# Antibody Fv mutants against an EexN family lipoprotein

The target was an EexN family lipoprotein from Gammaproteobacteria.

Target sequence: MKKLLLTLPFAALLTACGPASVEDLMEDPEKLGKILEDCSMKMAQGKDTNTEECQNAYEAQKRMAGNMMEGMMKQMGL

Starting Fv, with heavy (HC) and light (LC) chains each numbered sequentially: VH: QITLKESGPTLVKPTQTLTLTCTFSGFSLNTPGVYMSWIRQPPGKALEWLASILHTGSQYYNPSLKSRLTVTKDTSKNQVVLTMTNMDPVDTATYYCARLFLFLPLYWGQGTLVTVSS VL: DIQMTQSPSSLSTSVGDRVTITCRASQDIDTFLAWYQQKPGKAPKLLIYDASKLVSGVASRFSGSGSGTDFTFTISSLQPEDVATYFCQQYVFLPPTFGQGTKLEIK

Structure prediction before any mutation:
């Protein structure tokens, strides 16, 4: 096995540790909120928010809005 | 059951500092993802978000009002406190405490009308 | 800040009529739009989120549609208890911002 192949897994691991996944953000509301704030600053500066980081945060927020069902369950007395 | 209730003065004079307290029950501020927020509504006008505070103590402010606002929490008392300095008649509004999911209010207090006049 | 512009500002119509209210965002907000009902002296009540999803327990005569910048709220058959002011809100960018409201009355 070449040394180059060993370094590729390390570089791929760094890439895999890039932007948090949608699922990771759904489990970390504080981190999600911080990323959404940062994406709001990009929008205000006229920058593109079509980045993986912002798009994952938007998707996580959208899925978590469906999870507002916890408040709905309390309203139904469950 | 989740409840929120605003308390504080209903009449303040121009230049005074407004302090409002939100007392809540049915959940803890230590719950991850709990955003406690202040939102106001001038008579006949749109709602305006003022500030939020998270379970970690992180604070977010409306940039247009940031220099006048402070939001704090007291987890042991289930309270969130808003301080707004240099009050002016244009700040007359109903002030709401709300629990948000991120930027979306899900639970509201009944609101308290604060009138700013001489 | 994202400006939310509603139309019309007020509306007077009859029981049983179809009501349509529009909301325009100054920038693309995807489907991150909510609709609220507010009766005098009361806090807003969330009716619709994600542009079109009805909150559990809200009457099925309420509906919403749209994405991007143009959104529509509809009451399929107006009931007397629907007299209120209706607001849109974007919840994707900080600060969250609200429309100026549409006051709905029965003539």
């Amino acid at each position: 096995m070449k040394k180059l192949l060993l370094t590729l897994p390390f570089a791929a691991l760094l890439t895999a540790c890039g932007p948090a996944s949608v699922e990771d953000l759904m489990e970390d509301p504080e981190k999600l909120g911080k990323i959404l704030e940062d994406c709001s600053m990009k929008m205000a500066q006229g920058k593109d928010t079509n980045t993986e980081e912002c798009q994952n945060a938007y998707e996580a927020q959208k899925r978590m809005a469906g999870n507002m069902m916890e408040g709905m369950m309390k309203q139904m007395g469950l | 059951q989740i409840t929120l209730k605003e308390s504080g003065p209903t009449l303040v004079k121009p230049t005074q500092t407004l302090t409002l307290t939100c007392t809540f029950s049915g959940f803890s501020l230590n719950t991850p993802g709990v955003y406690m927020s202040w939102i106001r509504q001038p008579p006949g006008k749109a709602l305006e978000w003022l500030a939020s505070i998270l379970h970690t103590g992180s604070q977010y402010y409306n940039p247009s009002l940031k220099s006048r606002l402070t939001v704090t929490k007291d987890t042991s008392k289930n309270q969130v406190v808003l301080t707004m300095t240099n009050m002016d008649p244009v700040d007359t509004a109903t002030y709401y405490c709300a629990r948000l999911f991120l930027f979306l209010p899900l639970y509201w207090g009944q609101g308290t009308l604060v009138t700013v006049s001489s | 800040d994202i400006q939310m512009t509603q139309s019309p500002s007020s509306l007077s119509t009859s029981v049983g009529d179809r009501v349509t209210i529009t909301c325009r965002a100054s920038q693309d907000i995807d489907t991150f739009l909510a609709w609220y009902q507010q009766k005098p002296g009361k806090a807003p009540k969330l009716l619709i989120y994600d542009a079109s999803k009805l909150v559990s327990g809200v009457a099925s005569r309420f509906s919403g549609s749209g994405s991007g910048t143009d959104f529509t709220f509809t009451i399929s058959s107006l009931q007397p208890e629907d007299v209120a002011t209706y607001f849109c809100q974007q919840y994707v960018f900080l600060p969250p911002t609200f429309g100026q409201g549409t006051k709905l009355e029965i003539k």

All structures and binding effects described here were computed, and none was measured experimentally.

## LC T31E

LC T31E was predicted to impair binding relative to the starting design, which remained the baseline. In CDR-L1, a hydrogen bond to target K62 became a salt bridge. LC D30 already paired with that lysine, so another carboxylate may have added more repulsion and desolvation cost than attraction.

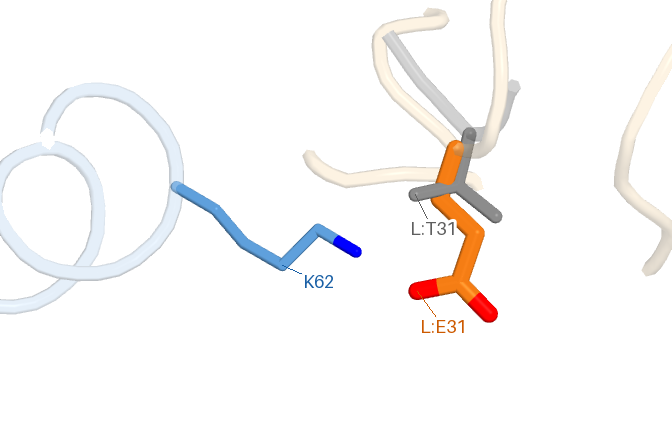
LC T31E beside target K62, with the old side chain gray, the new one orange and the target blue. Here and below, any dashes link polar atoms that lie close in one sampled model; the description keeps to bonds found in a majority of the models.

## LC F32L

The LC F32L mutant was predicted to bind worse. The CDR-L1 phenylalanine had rested against target Y58, Q61 and K62, whereas leucine reached only K62. The neighboring LC T31 hydrogen bond also disappeared. Covering this stretch of helix probably required the broad ring.

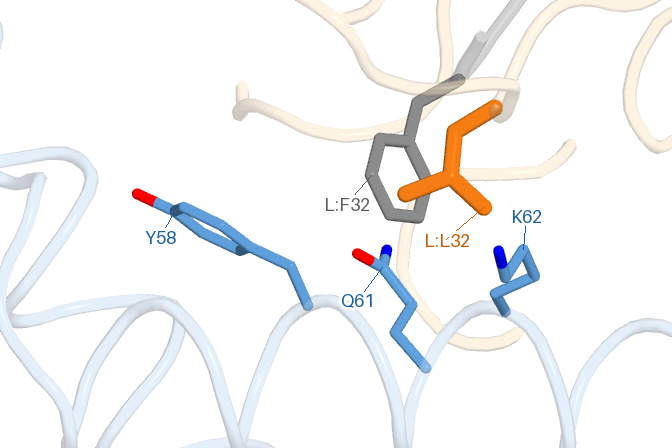
LC F32L with target Y58, Q61 and K62.

## HC G33L

Predicted affinity increased with HC G33L, which entered the baseline. Glycine in CDR-H1 had only grazed target P29, while leucine packed against both P29 and M64. The added nonpolar contact apparently outweighed losses elsewhere, including the hydrogen bond from HC T56 to target E30.

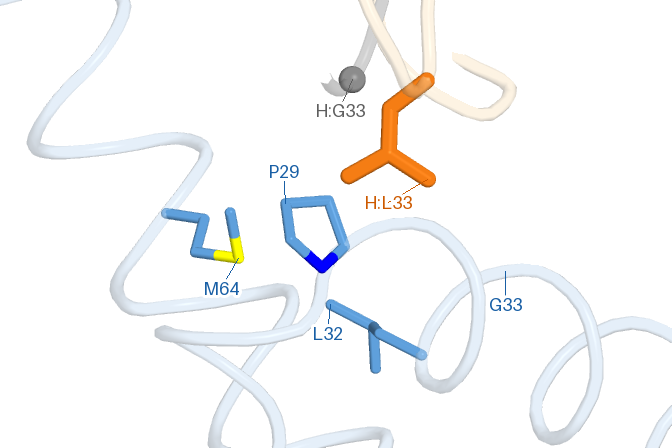
HC G33L with target P29, L32, G33 and M64.

## LC Y49V

LC Y49V was expected to hurt binding relative to the new baseline. Both side chains at this framework position touched target M69, so the contacts alone did not explain the result. The smaller valine may have covered the methionine less fully.

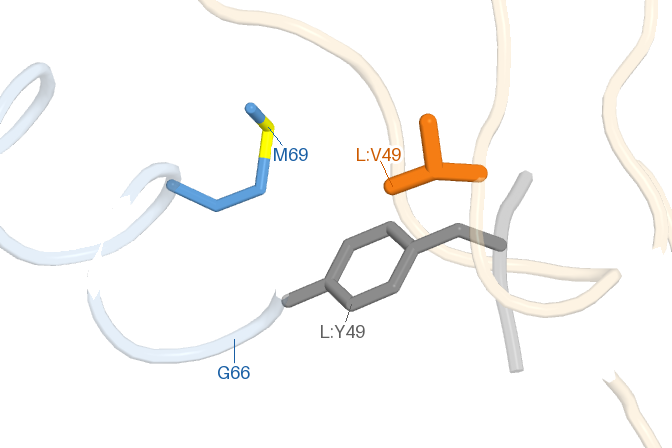
LC Y49V near target G66 and M69.

## LC Y49E

With LC Y49E, predicted affinity decreased sharply. Glutamate gave up the tyrosine's packing against target M69, only brushing that residue and G66. Together with the valine mutant, this suggested that the site preferred a large, uncharged side chain.

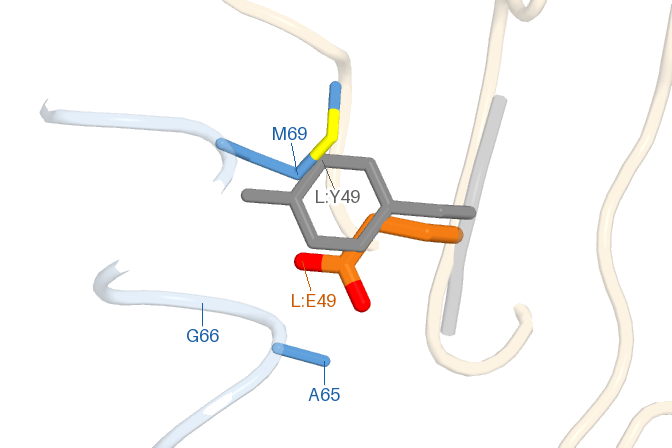
LC Y49E near target A65, G66 and M69.

## HC F101L

HC F101L was predicted to impair binding. The CDR-H3 ring had spanned target M64, A65 and M68, and leucine retained only the latter two. LC V55 also lost touch with target M69. An aliphatic side chain seemed a poorer cover for this hydrophobic surface.

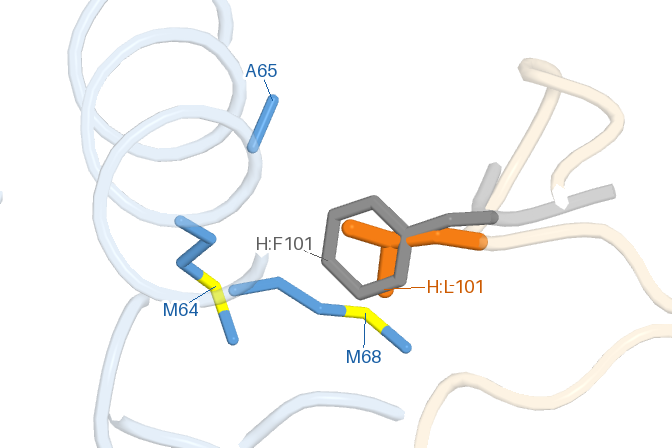
HC F101L with target M64, A65 and M68.

## LC D50S

The LC D50S mutant was predicted to bind far worse. Aspartate in CDR-L2 had lain against target K62, which serine scarcely reached. Although the aspartate formed no modelled salt bridge, its negative charge probably helped accommodate the lysine.

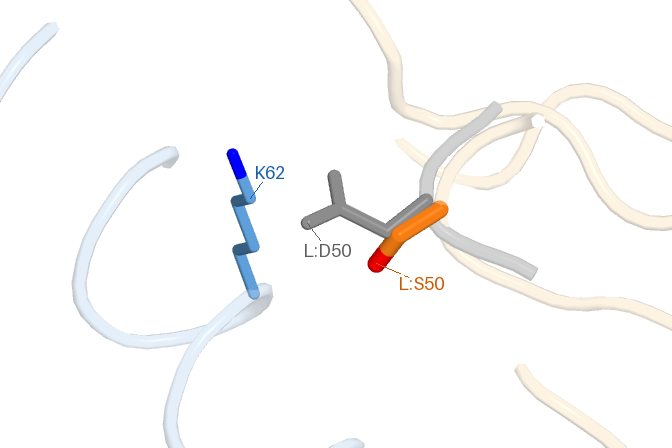
LC D50S beside target K62.

## HC Y35R

HC Y35R left predicted affinity about the same and was not retained. In CDR-H1, a hydrogen bond to target E37 became a salt bridge. The cost of stripping water from the charged groups may have cancelled their attraction.

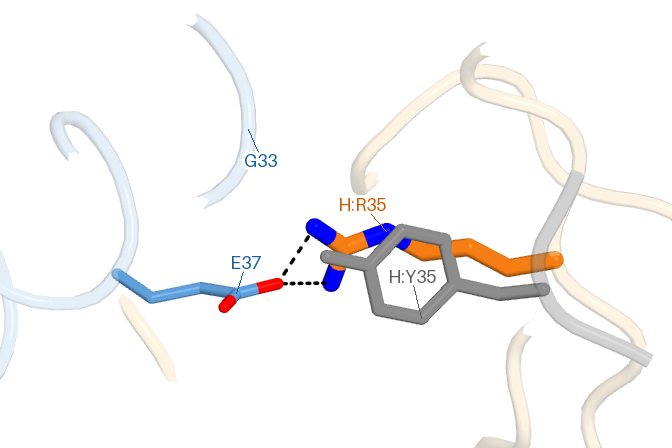
HC Y35R with target G33 and E37.

## HC L33F and LC Y91N

Combining HC L33F with LC Y91N was expected neither to help nor to hurt, and the baseline stood. Phenylalanine kept target P29 and M64 and added M26, D28 and L32, while the CDR-L3 asparagine preserved a backbone hydrogen bond to target Q61. Wider contact may have been offset by removal of the LC tyrosine ring, but the effects were not separated.

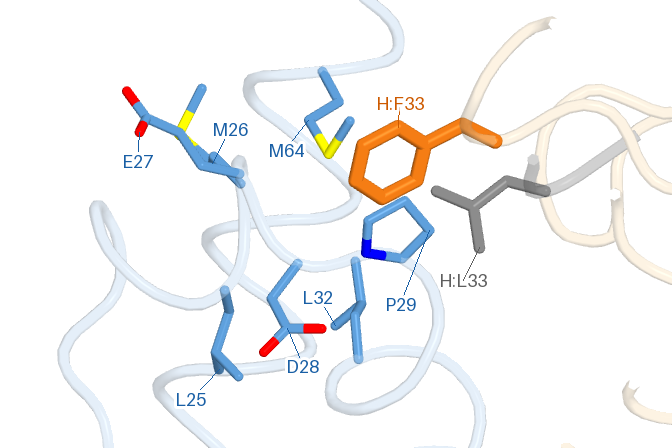
HC L33F with target residues including M26, D28, P29, L32 and M64.

## HC P105V

HC P105V was predicted to improve binding and was carried forward. Neither residue made lasting contact with the target. Nearby, HC L102 gained a backbone hydrogen bond to target Q61, and HC F103 replaced it against target L36. Removing proline's backbone constraint plausibly let CDR-H3 settle more favorably.

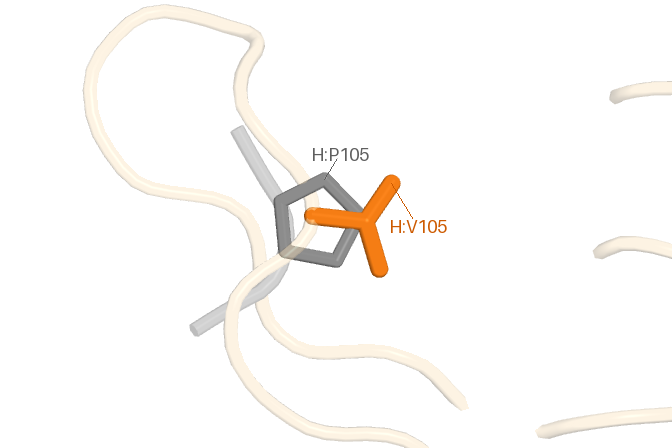
HC P105V, with no target residue close enough to draw.

## HC F103N and LC D50S

Predicted affinity decreased greatly when HC F103N was paired with LC D50S. Asparagine lost the ring's contact with target L36 and only skimmed Q61, while serine again hardly met target K62. The Fv shifted on the target, losing hydrogen bonds from HC Y35 to target E37 and from LC T31 to target K62. Since LC D50S had been very damaging alone, the share due to HC F103N remained uncertain.

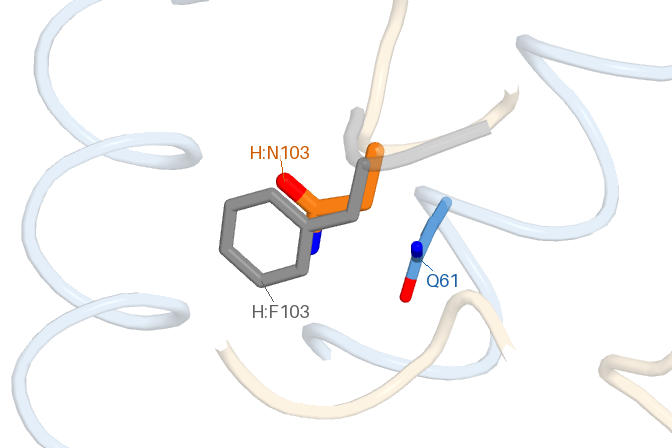
HC F103N near target Q61, with the old binder superimposed on the new pose.

## HC F101Y and LC V92M

The mutant carrying HC F101Y and LC V92M was predicted to bind better and became the baseline. Tyrosine kept an aromatic ring against target A65 and M68, and methionine in CDR-L3 stayed against target Y58. The adjacent LC F93 gained contact with target S40. A closer fit to existing partners was plausible, but neither mutation could be credited individually.

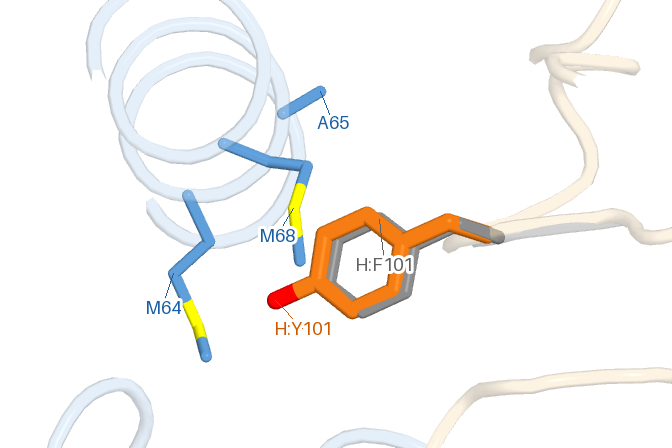
HC F101Y with target M64, A65 and M68.

## HC H55R and LC L94H

Together, HC H55R and LC L94H had little effect on predicted binding, and neither was kept. Arginine in CDR-H2 turned a hydrogen bond to target E30 into a salt bridge. Histidine in CDR-L3 retained the backbone bond to target S40 and added packing and a hydrogen bond at target E37. These gains may have been balanced by the loss of HC Y60's bond to that glutamate and of LC packing against target K62 and M69.

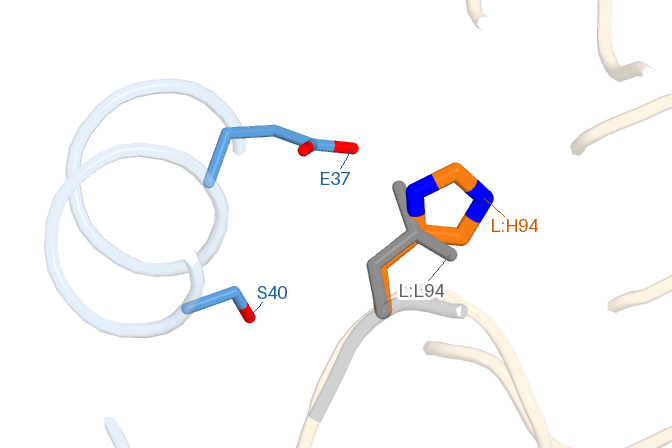
LC L94H with target E37 and S40.

## HC L106I

Predicted affinity was essentially unchanged by HC L106I, so leucine stayed. It had loosely touched target M68, M69 and M72 from CDR-H3, whereas isoleucine sat more firmly against M69 and M72. These flexible methionines seemed to accept either isomer.

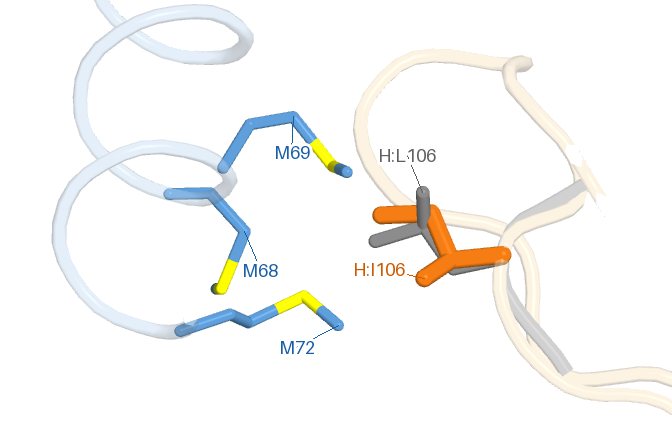
HC L106I with target M68, M69 and M72.

## HC Y35R in the updated baseline

Introduced into the updated baseline, HC Y35R was expected to hurt binding. Arginine again formed a salt bridge with target E37, but the tyrosine it replaced now supplied packing as well as a hydrogen bond. HC L102 also lost its backbone bond to target Q61 and its contacts with target M64 and A65. The mutation apparently had more to disrupt in this background.

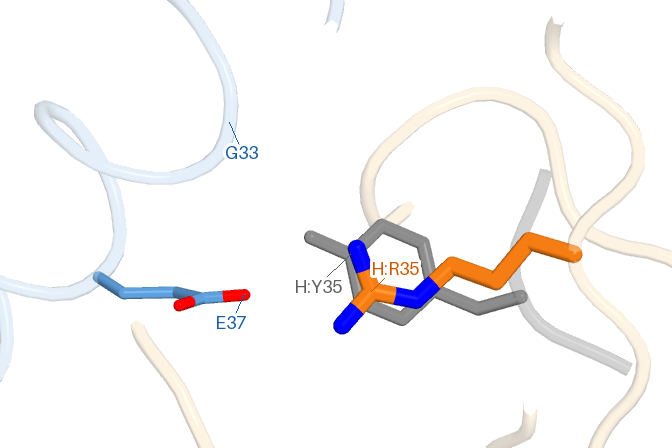
HC Y35R beside target G33 and E37.

## LC V55M and LC S56L

The double mutant LC V55M and LC S56L was predicted to bind much like the baseline and was not adopted. In CDR-L2, methionine maintained contact with target M69, while leucine kept target M73 and also reached M76. Extending nonpolar contact here brought no evident benefit.

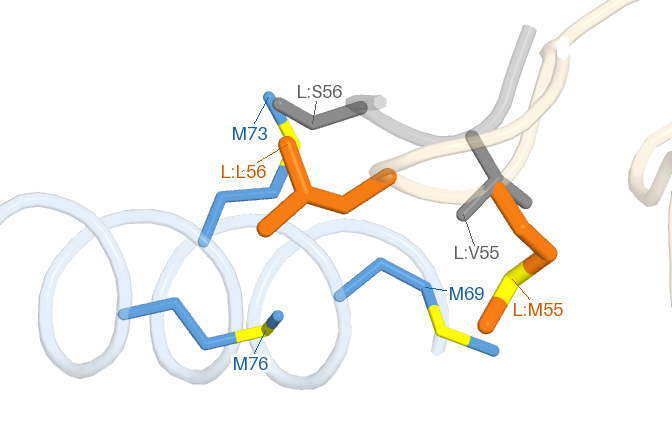
LC V55M and LC S56L with target M69, M73 and M76.

## LC V55M and LC Y91L

Pairing LC V55M with LC Y91L was predicted to impair binding severely. Methionine still met target M69, and leucine kept the backbone bond to target Q61. However, HC Y35 separated from target E37, as did HC F103 from target L36. Because LC V55M had been tolerated in the preceding pair, LC Y91L was the likelier cause, perhaps through lost support for the HC loops. Asparagine had been tolerated there alongside HC L33F, so ring loss alone was an incomplete explanation.

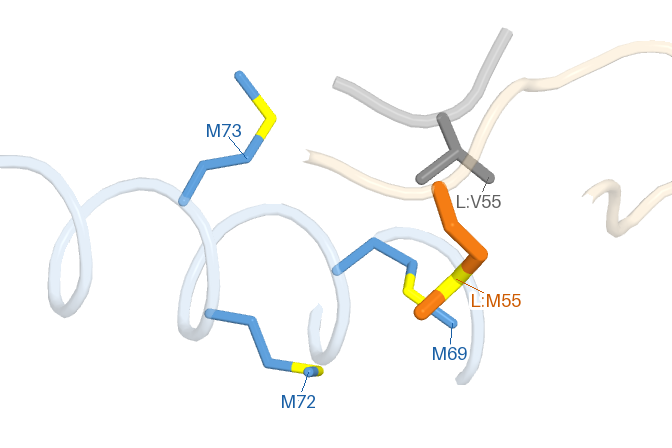
LC V55M with target M69, M72 and M73.

## HC Y60H

HC Y60H was expected to leave binding about the same and was not retained. Histidine reproduced both the hydrogen bond and the packing of the CDR-H2 tyrosine at target E37, suggesting that either polar ring could serve.

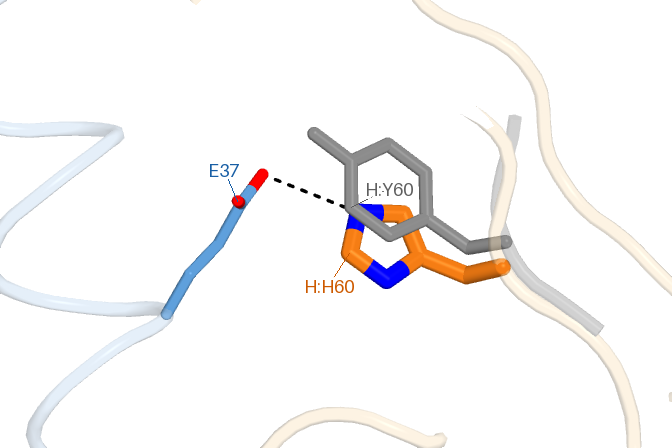
HC Y60H beside target E37.

## Final design and target preferences

The best design combined HC G33L, HC F101Y, HC P105V and LC V92M. It was predicted to bind far better than the start, and its interface was modelled with confidence.

Final Fv: VH: QITLKESGPTLVKPTQTLTLTCTFSGFSLNTPLVYMSWIRQPPGKALEWLASILHTGSQYYNPSLKSRLTVTKDTSKNQVVLTMTNMDPVDTATYYCARLYLFLVLYWGQGTLVTVSS VL: DIQMTQSPSSLSTSVGDRVTITCRASQDIDTFLAWYQQKPGKAPKLLIYDASKLVSGVASRFSGSGSGTDFTFTISSLQPEDVATYFCQQYMFLPPTFGQGTKLEIK

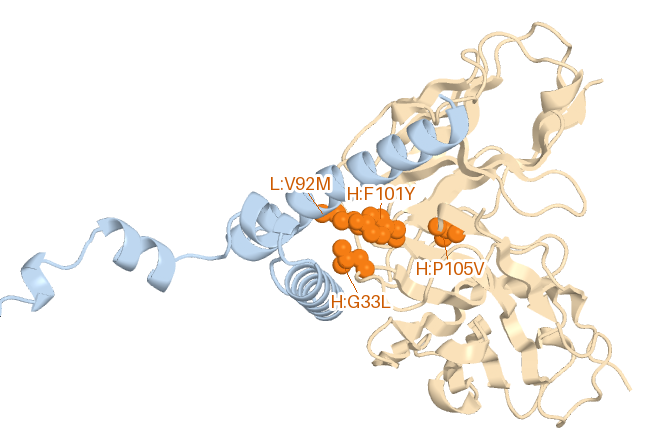
The final complex, with the target pale blue, the binder pale orange and side chains differing from the start as orange spheres.

The predictions favored broad, largely nonpolar coverage of the target's helices. This meant a bulky hydrophobic residue at HC 33 against target P29 and M64, and aromatic rings at HC 101 against target A65 and M68, LC 32 against target Y58, Q61 and K62, and LC 49 against target M69. Valine was preferred to proline at HC 105, probably for loop shape. Methionine at LC 92, against target Y58, was favored jointly with tyrosine at HC 101.

Around the target's charges, the predictions favored keeping LC D30, T31 and D50 at target K62, and polar rings at HC 35 and HC 60 at target E37. New salt bridges offered no net advantage. The changes most strongly disfavored were glutamate at LC 49, serine at LC 50 and, less certainly, leucine at LC 91.